# Mutating an antibody Fv against a DUF4351 protein

The starting design was an antibody Fv set against a mostly helical surface of a cyanobacterial DUF4351 domain-containing protein.

Target sequence: MSEIELALNLASQANMTIEEFEVIDRRGMILQDEKGRLAYAEQKGVNRLIMRLLKKRFGELPIEITSQIEDLSLENLERLGEDVLDFNSIDDLSSWLKGQ

Starting Fv: VH: QVQLVQSGAEVKKPGSSVKVSCKASGGSISSGTISWVRQAPGQGLEWMGWITPSLDSTNYAQKFQGRVIITADESSNTAYMELNSLKSEDTAVYYCAKMPRVKNPDGKSSYLLRLDIWGQGTMVTVSS VL: DIVLTQTPLSLPVSLGDQASISCRSSQSLLQSDGNTYLHWYLQKPGQSPKLLIYKVSNRASGVPDRFSGSGSGTDFTLKISRVEAEDLGVYFCSQIDLYMPVTFGAGTKLELK

Computed backbone of the complex, before any changes:
């Protein structure tokens, strides 16, 4: 995802214009608070997509698997989204999560 | 510690919809799952589904699939249950209940797999 | 779906009596993690259910030791050694499957004779 595309998506989630976002960005201190909020919003968006993918592929997931997904960093969530293409069963998902 | 407070009683006509709220205090709605459980007058408890707010992921009981929508709004710390196409047999008290998630010594989190904290209930009456 | 069958549906007692409530599952509740997520709730008149016993035999915080749970596999029992007035109400067993869903027994009403 390009930095421009990420910025547009995050500005939309915060219900602000790109000009408003740029004004806040030039004031470093406010940007640090916004970086925390933006990172959380990004994590939640990826969580939603990954869960929909996994449920479509494997049906309802055991709560223990869901809990392990909740613990993943954004980087590992994105890697899971790529690696799930190679899974043949929920056992592959379970093994992948244990390796993390 | 954590408390769940639900919206007030509702009287509805058949064919309409109801949306019940469940606000958490003393803890985050995202620190577990929120289930919805109903109890018709003089009857037992019936699980309707749950949401995992941190994942924005829902699981519904088969009986309610297609009629129930469970959502969560983390900014207001509130979960919602909407039941559509109401019938008289939907007359019940509707409860929200939380399954906590705790951090283990290894730094990973797990669910306690029990409904620890319950809201006070919301009476929904469906009558013509 | 897992069916939980409670017996009796009504249990009239005198204060001070010993009480015993059965919950039978349509299939084993032993999960692949070695745990059994069979719980007991008490619902007093006009109140929401409150957790009483979790994972077969563990008392929830603040629950008196006159309450005990036991069982394994498909057969579970809640016992009250000496019934007190605050124990009156409806008792539900419940199970949570790792794959879902959550199910409840029909309830046992503990009431005065």
């Amino acid at each position: 995802m390009s930095e421009i595309e990420l910025a547009l998506n995050l500005a939309s989630q915060a219900n602000m214009t790109i000009e408003e976002f740029e004004v806040i960005d030039r004031r470093g201190m406010i940007l640090q608070d916004e970086k925390g909020r933006l990172a959380y919003a990004e994590q939640k968006g990826v969580n939603r997509l990954i869960m929909r993918l996994l449920k479509k592929r494997f049906g309802e997931l055991p709560i223990e698997i869901t809990s392990q997904i909740e613990d993943l960093s954004l980087e590992n969530l994105e890697r899971l989204g790529e690696d799930v293409l190679d899974f043949n069963s929920i056992d592959d998902l379970s093994s992948w999560l244990k390796g993390q | 510690q954590v408390q769940l407070v639900q919206s007030g009683a509702e009287v509805k006509k058949p064919g309409s919809s109801v949306k019940v709220s469940c606000k958490a205090s003393g803890g985050s709605i995202s620190s577990g799952t929120i289930s919805w459980v109903r109890q018709a007058p003089g009857q037992g408890l019936e699980w309707m589904g749950w949401i995992t707010p941190s994942l924005d992921s829902t699981n519904y009981a088969q009986k309610f699939q297609g009629r129930v929508i469970i959502t969560a709004d983390e900014s207001s710390n509130t979960a919602y249950m909407e039941l559509n196409s109401l019938k008289s047999e939907d007359t019940a008290v509707y409860y929200c209940a939380k399954m906590p998630r705790v951090k283990n010594p290894d730094g990973k989190s797990s669910y306690l797999l029990r409904l620890d904290i319950w809201g006070q209930g919301t009476m929904v009456t469906v009558s013509s | 779906d897992i069916v939980l069958t409670q017996t009796p549906l009504s249990l009239p007692v005198s204060l001070g009596d010993q009480a015993s409530i059965s919950c039978r599952s349509s299939q084993s509740l032993l999960q692949s993690d070695g745990n059994t997520y069979l719980h007991w709730y008490l619902q007093k008149p006009g109140q929401s259910p409150k957790l009483l016993i979790y994972k077969v035999s563990n008392r929830a915080s603040g629950v008196p030791d006159r309450f005990s749970g036991s069982g394994s596999g498909t057969d579970f029992t809640l016992k009250i050694s000496r019934v007190e007035a605050e124990d009156l109400g409806v008792y539900f067993c419940s199970q949570i499957d790792l794959y879902m869903p959550v199910t409840f027994g029909a309830g046992t009403k503990l009431e005065l004779k």

Numbering is sequential along each chain. All structures and binding outcomes here were computed, and none was measured.

CDR-H2 lay across the target's N47, R48, M51 and K55, while heavy-chain framework residue E74 reached target Y40 and K44. CDR-H3 covered target I63, S67, E70 and D71, and CDR-L3 met target P62 and I63. Each variant was made from, and compared with, the best design so far, called the reference.

## Heavy-chain P53D

Heavy-chain P53, in CDR-H2, only grazed target K44. Aspartate here was predicted to weaken binding greatly, and no reliable complex emerged. So faint a contact does not explain the loss, but proline may have held the loop in shape.

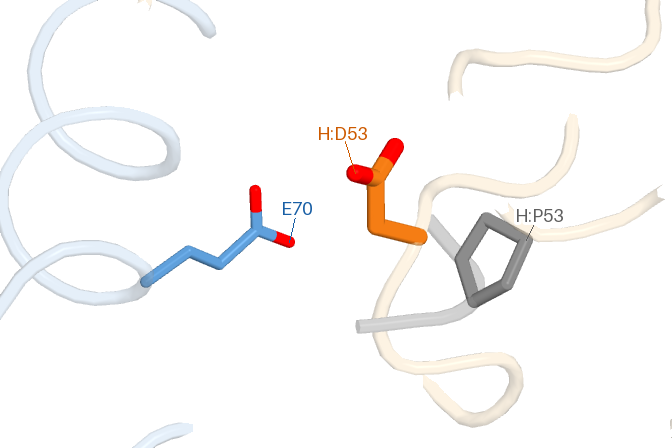
Heavy-chain P53D near target E70, with the old side chain gray, the new one orange and target residues blue. In every panel, a dashed line is a polar contact in that particular model; a bond that most other predictions lack is treated as absent in the text.

## Heavy-chain Y111I

In CDR-H3, heavy-chain Y111 rested against target I63, S67 and E70 and hydrogen-bonded to E70. The isoleucine variant was predicted to bind far worse. Its placement was uncertain, probably because isoleucine offers neither the broad ring nor the hydroxyl.

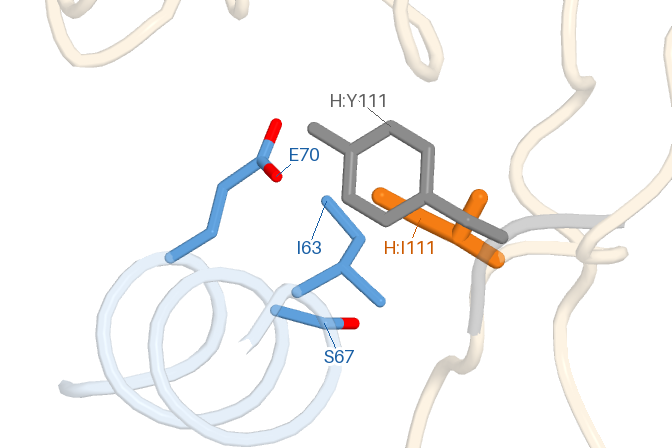
Heavy-chain Y111I with target I63, S67 and E70.

## Heavy-chain T58D

Heavy-chain T58, in CDR-H2, hydrogen-bonded through its backbone to target K55. The calculation strongly disfavored aspartate and gave no dependable pose. A backbone bond needs no particular side chain, so the new charge may have disturbed the loop indirectly.

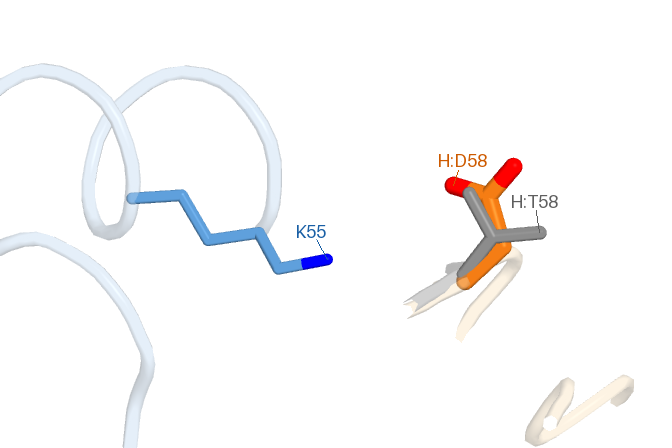
Heavy-chain T58D overlaid on the reference pose, with target K55.

## Heavy-chain R101H + light-chain Y99W

Heavy-chain R101, in CDR-H3, formed salt bridges with target E70 and D71 and hydrogen bonds with S67. Light-chain Y99, in CDR-L3, leaned on target P62. With both replaced, predicted binding was weaker.

Histidine still contacted target S67 and E70 but made neither salt bridge. Tryptophan kept target P62 and added I90, and heavy-chain S109 gained a hydrogen bond to target D71. The lost charge pairing was the likely cost, although the mutations were not separated.

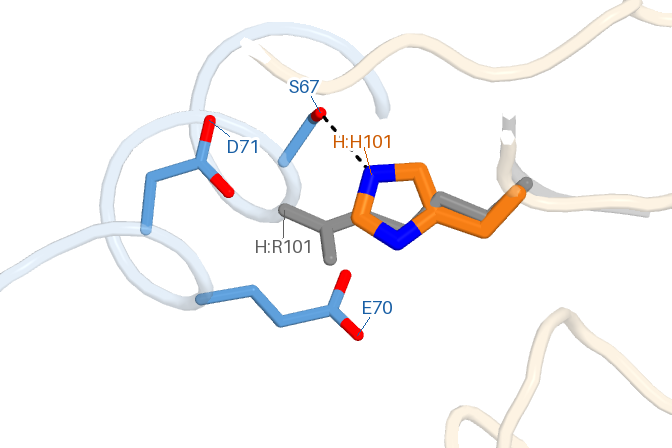
Heavy-chain R101H with target S67, E70 and D71.

## Heavy-chain L55R + R101F

Heavy-chain L55, in CDR-H2, nestled against target N47, M51, T66 and E70, while heavy-chain R101 paired with the target's acidic patch. This combination was expected to reduce affinity sharply, and the Fv could not be placed with confidence. Either a charge in the leucine's packing site or the missing salt bridges could have been responsible.

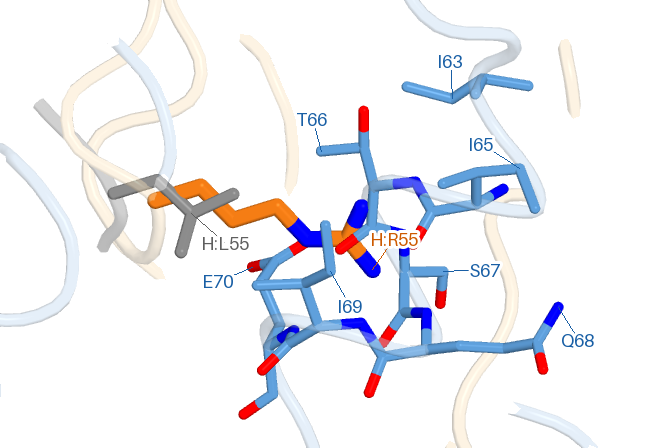
Heavy-chain L55R overlaid on the reference pose, with target residues including I63, T66, S67 and E70.

## Heavy-chain S30N

Heavy-chain S30, in CDR-H1, just brushed target Y40. Predicted binding was much weaker with asparagine, and no convincing arrangement was found. The contacts do not explain this.

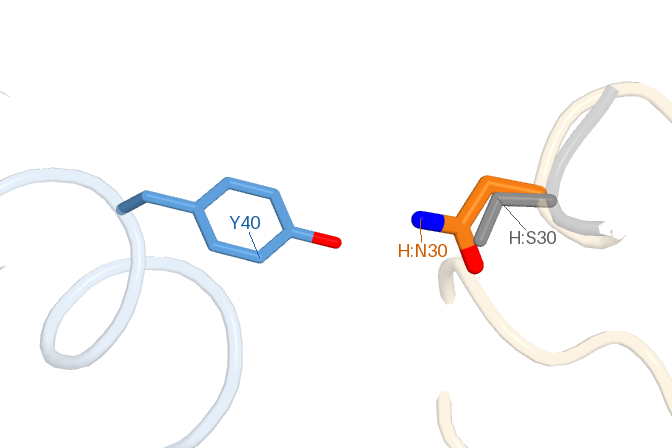
Heavy-chain S30N overlaid on the reference pose, with target Y40.

## Heavy-chain T58R

Heavy-chain T58, the backbone partner of target K55, was next changed to arginine. This variant was predicted to bind far worse and lacked a trustworthy pose. Since aspartate had fared similarly, charge of either sign may be unwelcome here.

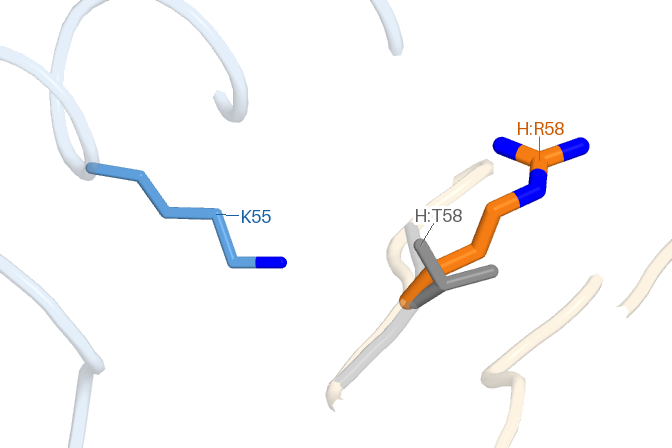
Heavy-chain T58R overlaid on the reference pose, with target K55.

## Heavy-chain T33A + S57N

Heavy-chain T33, in CDR-H1, had no stable target contact. Heavy-chain S57, in CDR-H2, touched target M51 and hydrogen-bonded to K55. The pair of mutations was predicted to strengthen binding and became the reference.

Asparagine kept both contacts, and alanine made none. Light-chain M100 now packed against target I63, while heavy-chain N59 lost its hydrogen bond to target E60. The loops may have settled more favorably, but neither mutation can be credited alone.

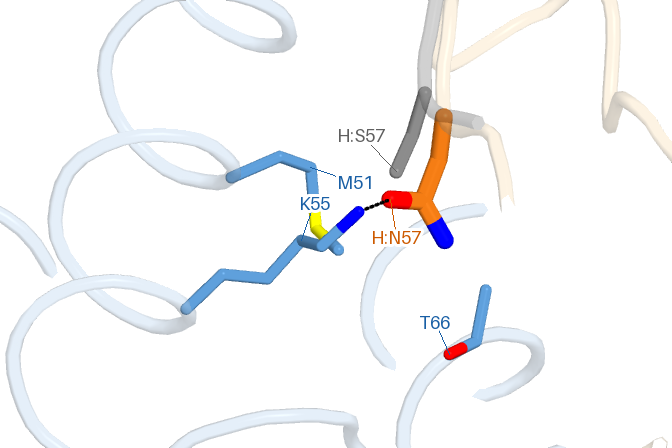
Heavy-chain S57N with target M51, K55 and T66.

## Heavy-chain R101I

Heavy-chain R101, which bonded to target S67, E70 and D71, was now mutated alone. Isoleucine was heavily disfavored by the calculation, leaving the binding mode unresolved. This isolated the arginine's importance, probably as a long, positive hydrogen-bond donor beside two carboxylates.

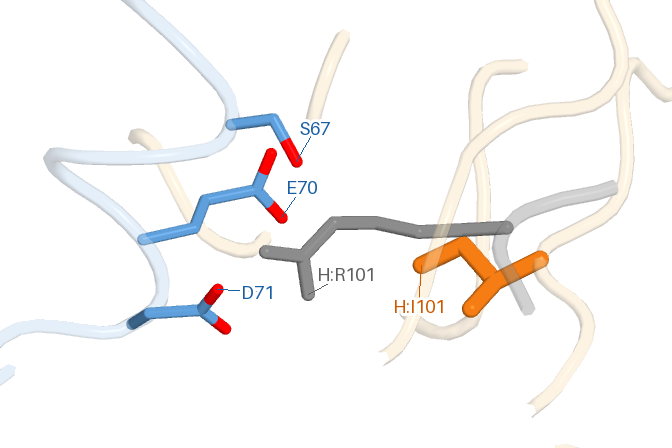
Heavy-chain R101I overlaid on the reference pose, with target S67, E70 and D71.

## Heavy-chain T52I

Heavy-chain T52, in CDR-H2, made only glancing contact with target T66. Isoleucine was expected to enhance affinity and was carried forward.

It lightly touched target I63, T66 and E70. Heavy-chain S54 gained packing against target E70, while heavy-chain L55 lost its packing with target T66, and heavy-chain Y111 its packing with target E70. The larger nonpolar side chain may have filled the space between the loops better.

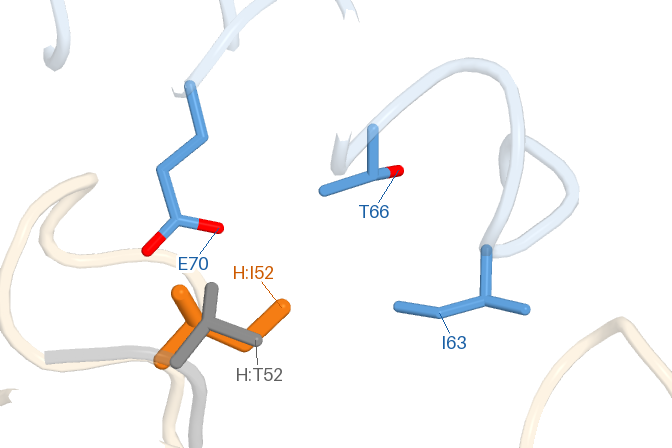
Heavy-chain T52I with target I63, T66 and E70.

## Heavy-chain R101V + Y111S

Heavy-chain R101 paired with target E70 and D71, and heavy-chain Y111 covered target I63 and S67 while hydrogen-bonding to E70. Shortening both was predicted to weaken binding severely, with no credible complex. Valine has no charge and serine little reach, so target E70 probably lost two partners.

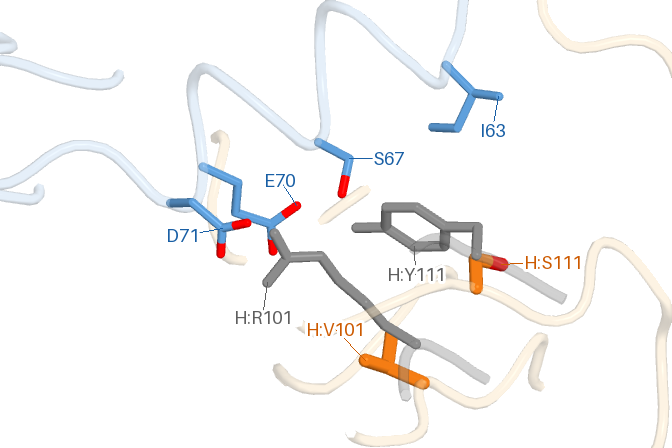
Heavy-chain R101V + Y111S overlaid on the reference pose, with target I63, S67, E70 and D71.

## Light-chain D33N

Light-chain D33, in CDR-L1, had no lasting target contact. Asparagine left predicted binding essentially unchanged and was not kept. It did hydrogen-bond to target E64, but an exposed bond may gain little over bonding to water.

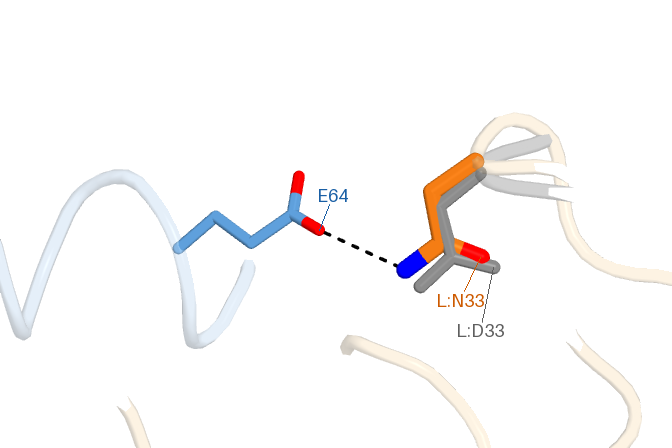
Light-chain D33N with target E64.

## Heavy-chain T58Y

Heavy-chain T58 still held target K55 through its backbone. The tyrosine variant was predicted to bind about as well, and the reference stayed. The backbone bond survived. Tolerance of a large neutral ring suggested that charge, more than size, had troubled aspartate and arginine, although those were tried on an earlier reference.

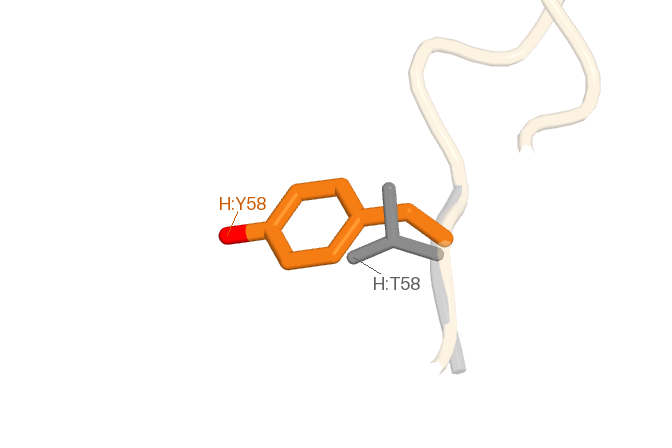
Heavy-chain T58Y, with no target residue close enough to be drawn.

## Heavy-chain S109Q

The backbone of heavy-chain S109, in CDR-H3, hydrogen-bonded to target S67 and D71. Glutamine was expected to reduce affinity greatly, and no firm pose resulted. Where a backbone approaches so closely, a longer side chain may not fit.

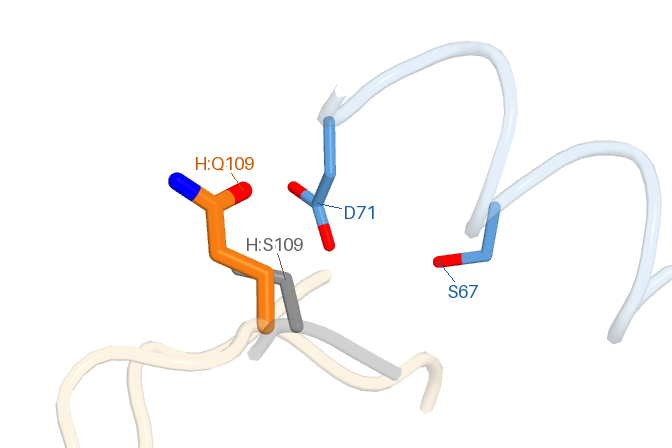
Heavy-chain S109Q overlaid on the reference pose, with target S67 and D71.

## Heavy-chain N57Y + K108D

Heavy-chain N57 hydrogen-bonded to target K55, and heavy-chain K108, in CDR-H3, skimmed target D71. Predicted binding was far weaker, and the complex was poorly defined. Tyrosine may have crowded a site that accepted serine and asparagine, or the new aspartate may have repelled target D71.

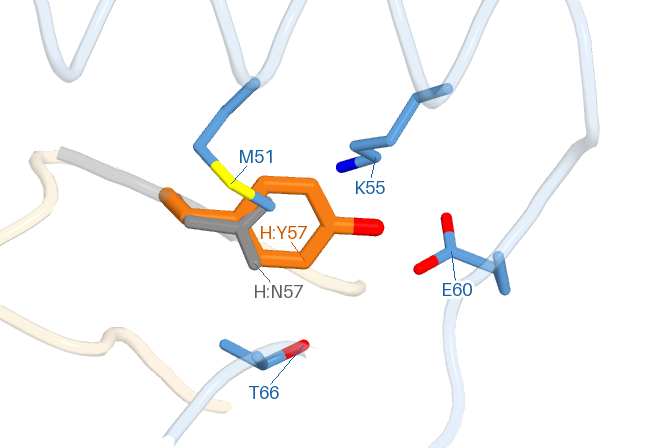
Heavy-chain N57Y overlaid on the reference pose, with target M51, K55, E60 and T66.

## Light-chain P101R

Light-chain P101, in CDR-L3, made no consistent target contact. Arginine was favored by the calculation and joined the reference. It made no steady contact either, so the contacts leave the gain unexplained. A change in loop shape is one possibility.

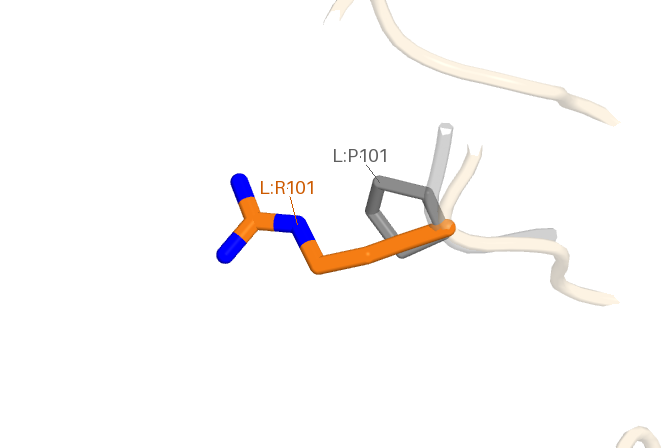
Light-chain P101R, with no target residue close enough to be drawn.

## The resulting design

The best design combined heavy-chain T33A + T52I + S57N with light-chain P101R. It was predicted to bind far better than the start, with a confidently modelled interface.

Final Fv: VH: QVQLVQSGAEVKKPGSSVKVSCKASGGSISSGAISWVRQAPGQGLEWMGWIIPSLDNTNYAQKFQGRVIITADESSNTAYMELNSLKSEDTAVYYCAKMPRVKNPDGKSSYLLRLDIWGQGTMVTVSS VL: DIVLTQTPLSLPVSLGDQASISCRSSQSLLQSDGNTYLHWYLQKPGQSPKLLIYKVSNRASGVPDRFSGSGSGTDFTLKISRVEAEDLGVYFCSQIDLYMRVTFGAGTKLELK

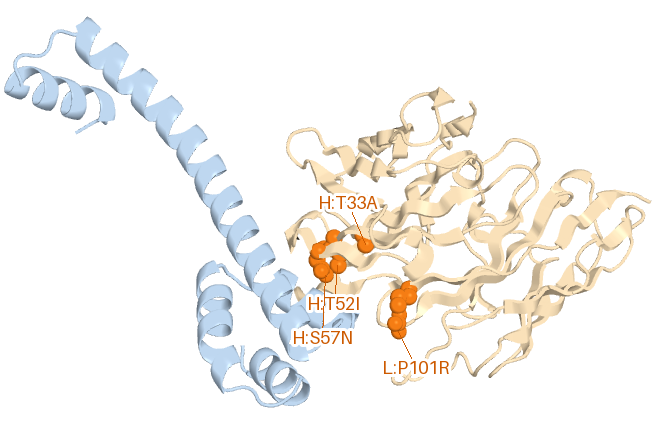
The final complex, with the target pale blue, the binder pale orange and side chains that differ from the start as orange spheres.

## What this target wants from a binder

The predictions favored arginine at heavy-chain 101, facing target E70 and D71, and tyrosine at heavy-chain 111, covering target I63 and S67 and bonding to E70. Heavy-chain 109 was better as a small serine, with its backbone against the helix.

In CDR-H2, they favored nonpolar isoleucine at heavy-chain 52, proline at 53, a compact polar residue at 57 for target K55, and a neutral residue at 58. Heavy-chain S54 bonded to target N47 and E70, and heavy-chain L55 packed against target M51. Acidic heavy-chain D56 and E74 paired with target R48 and K44, though neither was varied. Light-chain L98, Y99 and M100 and heavy-chain L113 enclosed the target's P62–I63 stretch, with arginine favored nearby at light-chain 101.

The calculations argued against stripping the charge from heavy-chain 101 or the ring from 111, charging 58, or enlarging 109. Even the lightly touching heavy-chain S30 and P53 were costly to replace. The predicted gains came from adjustments around the main polar contacts that left those contacts in place.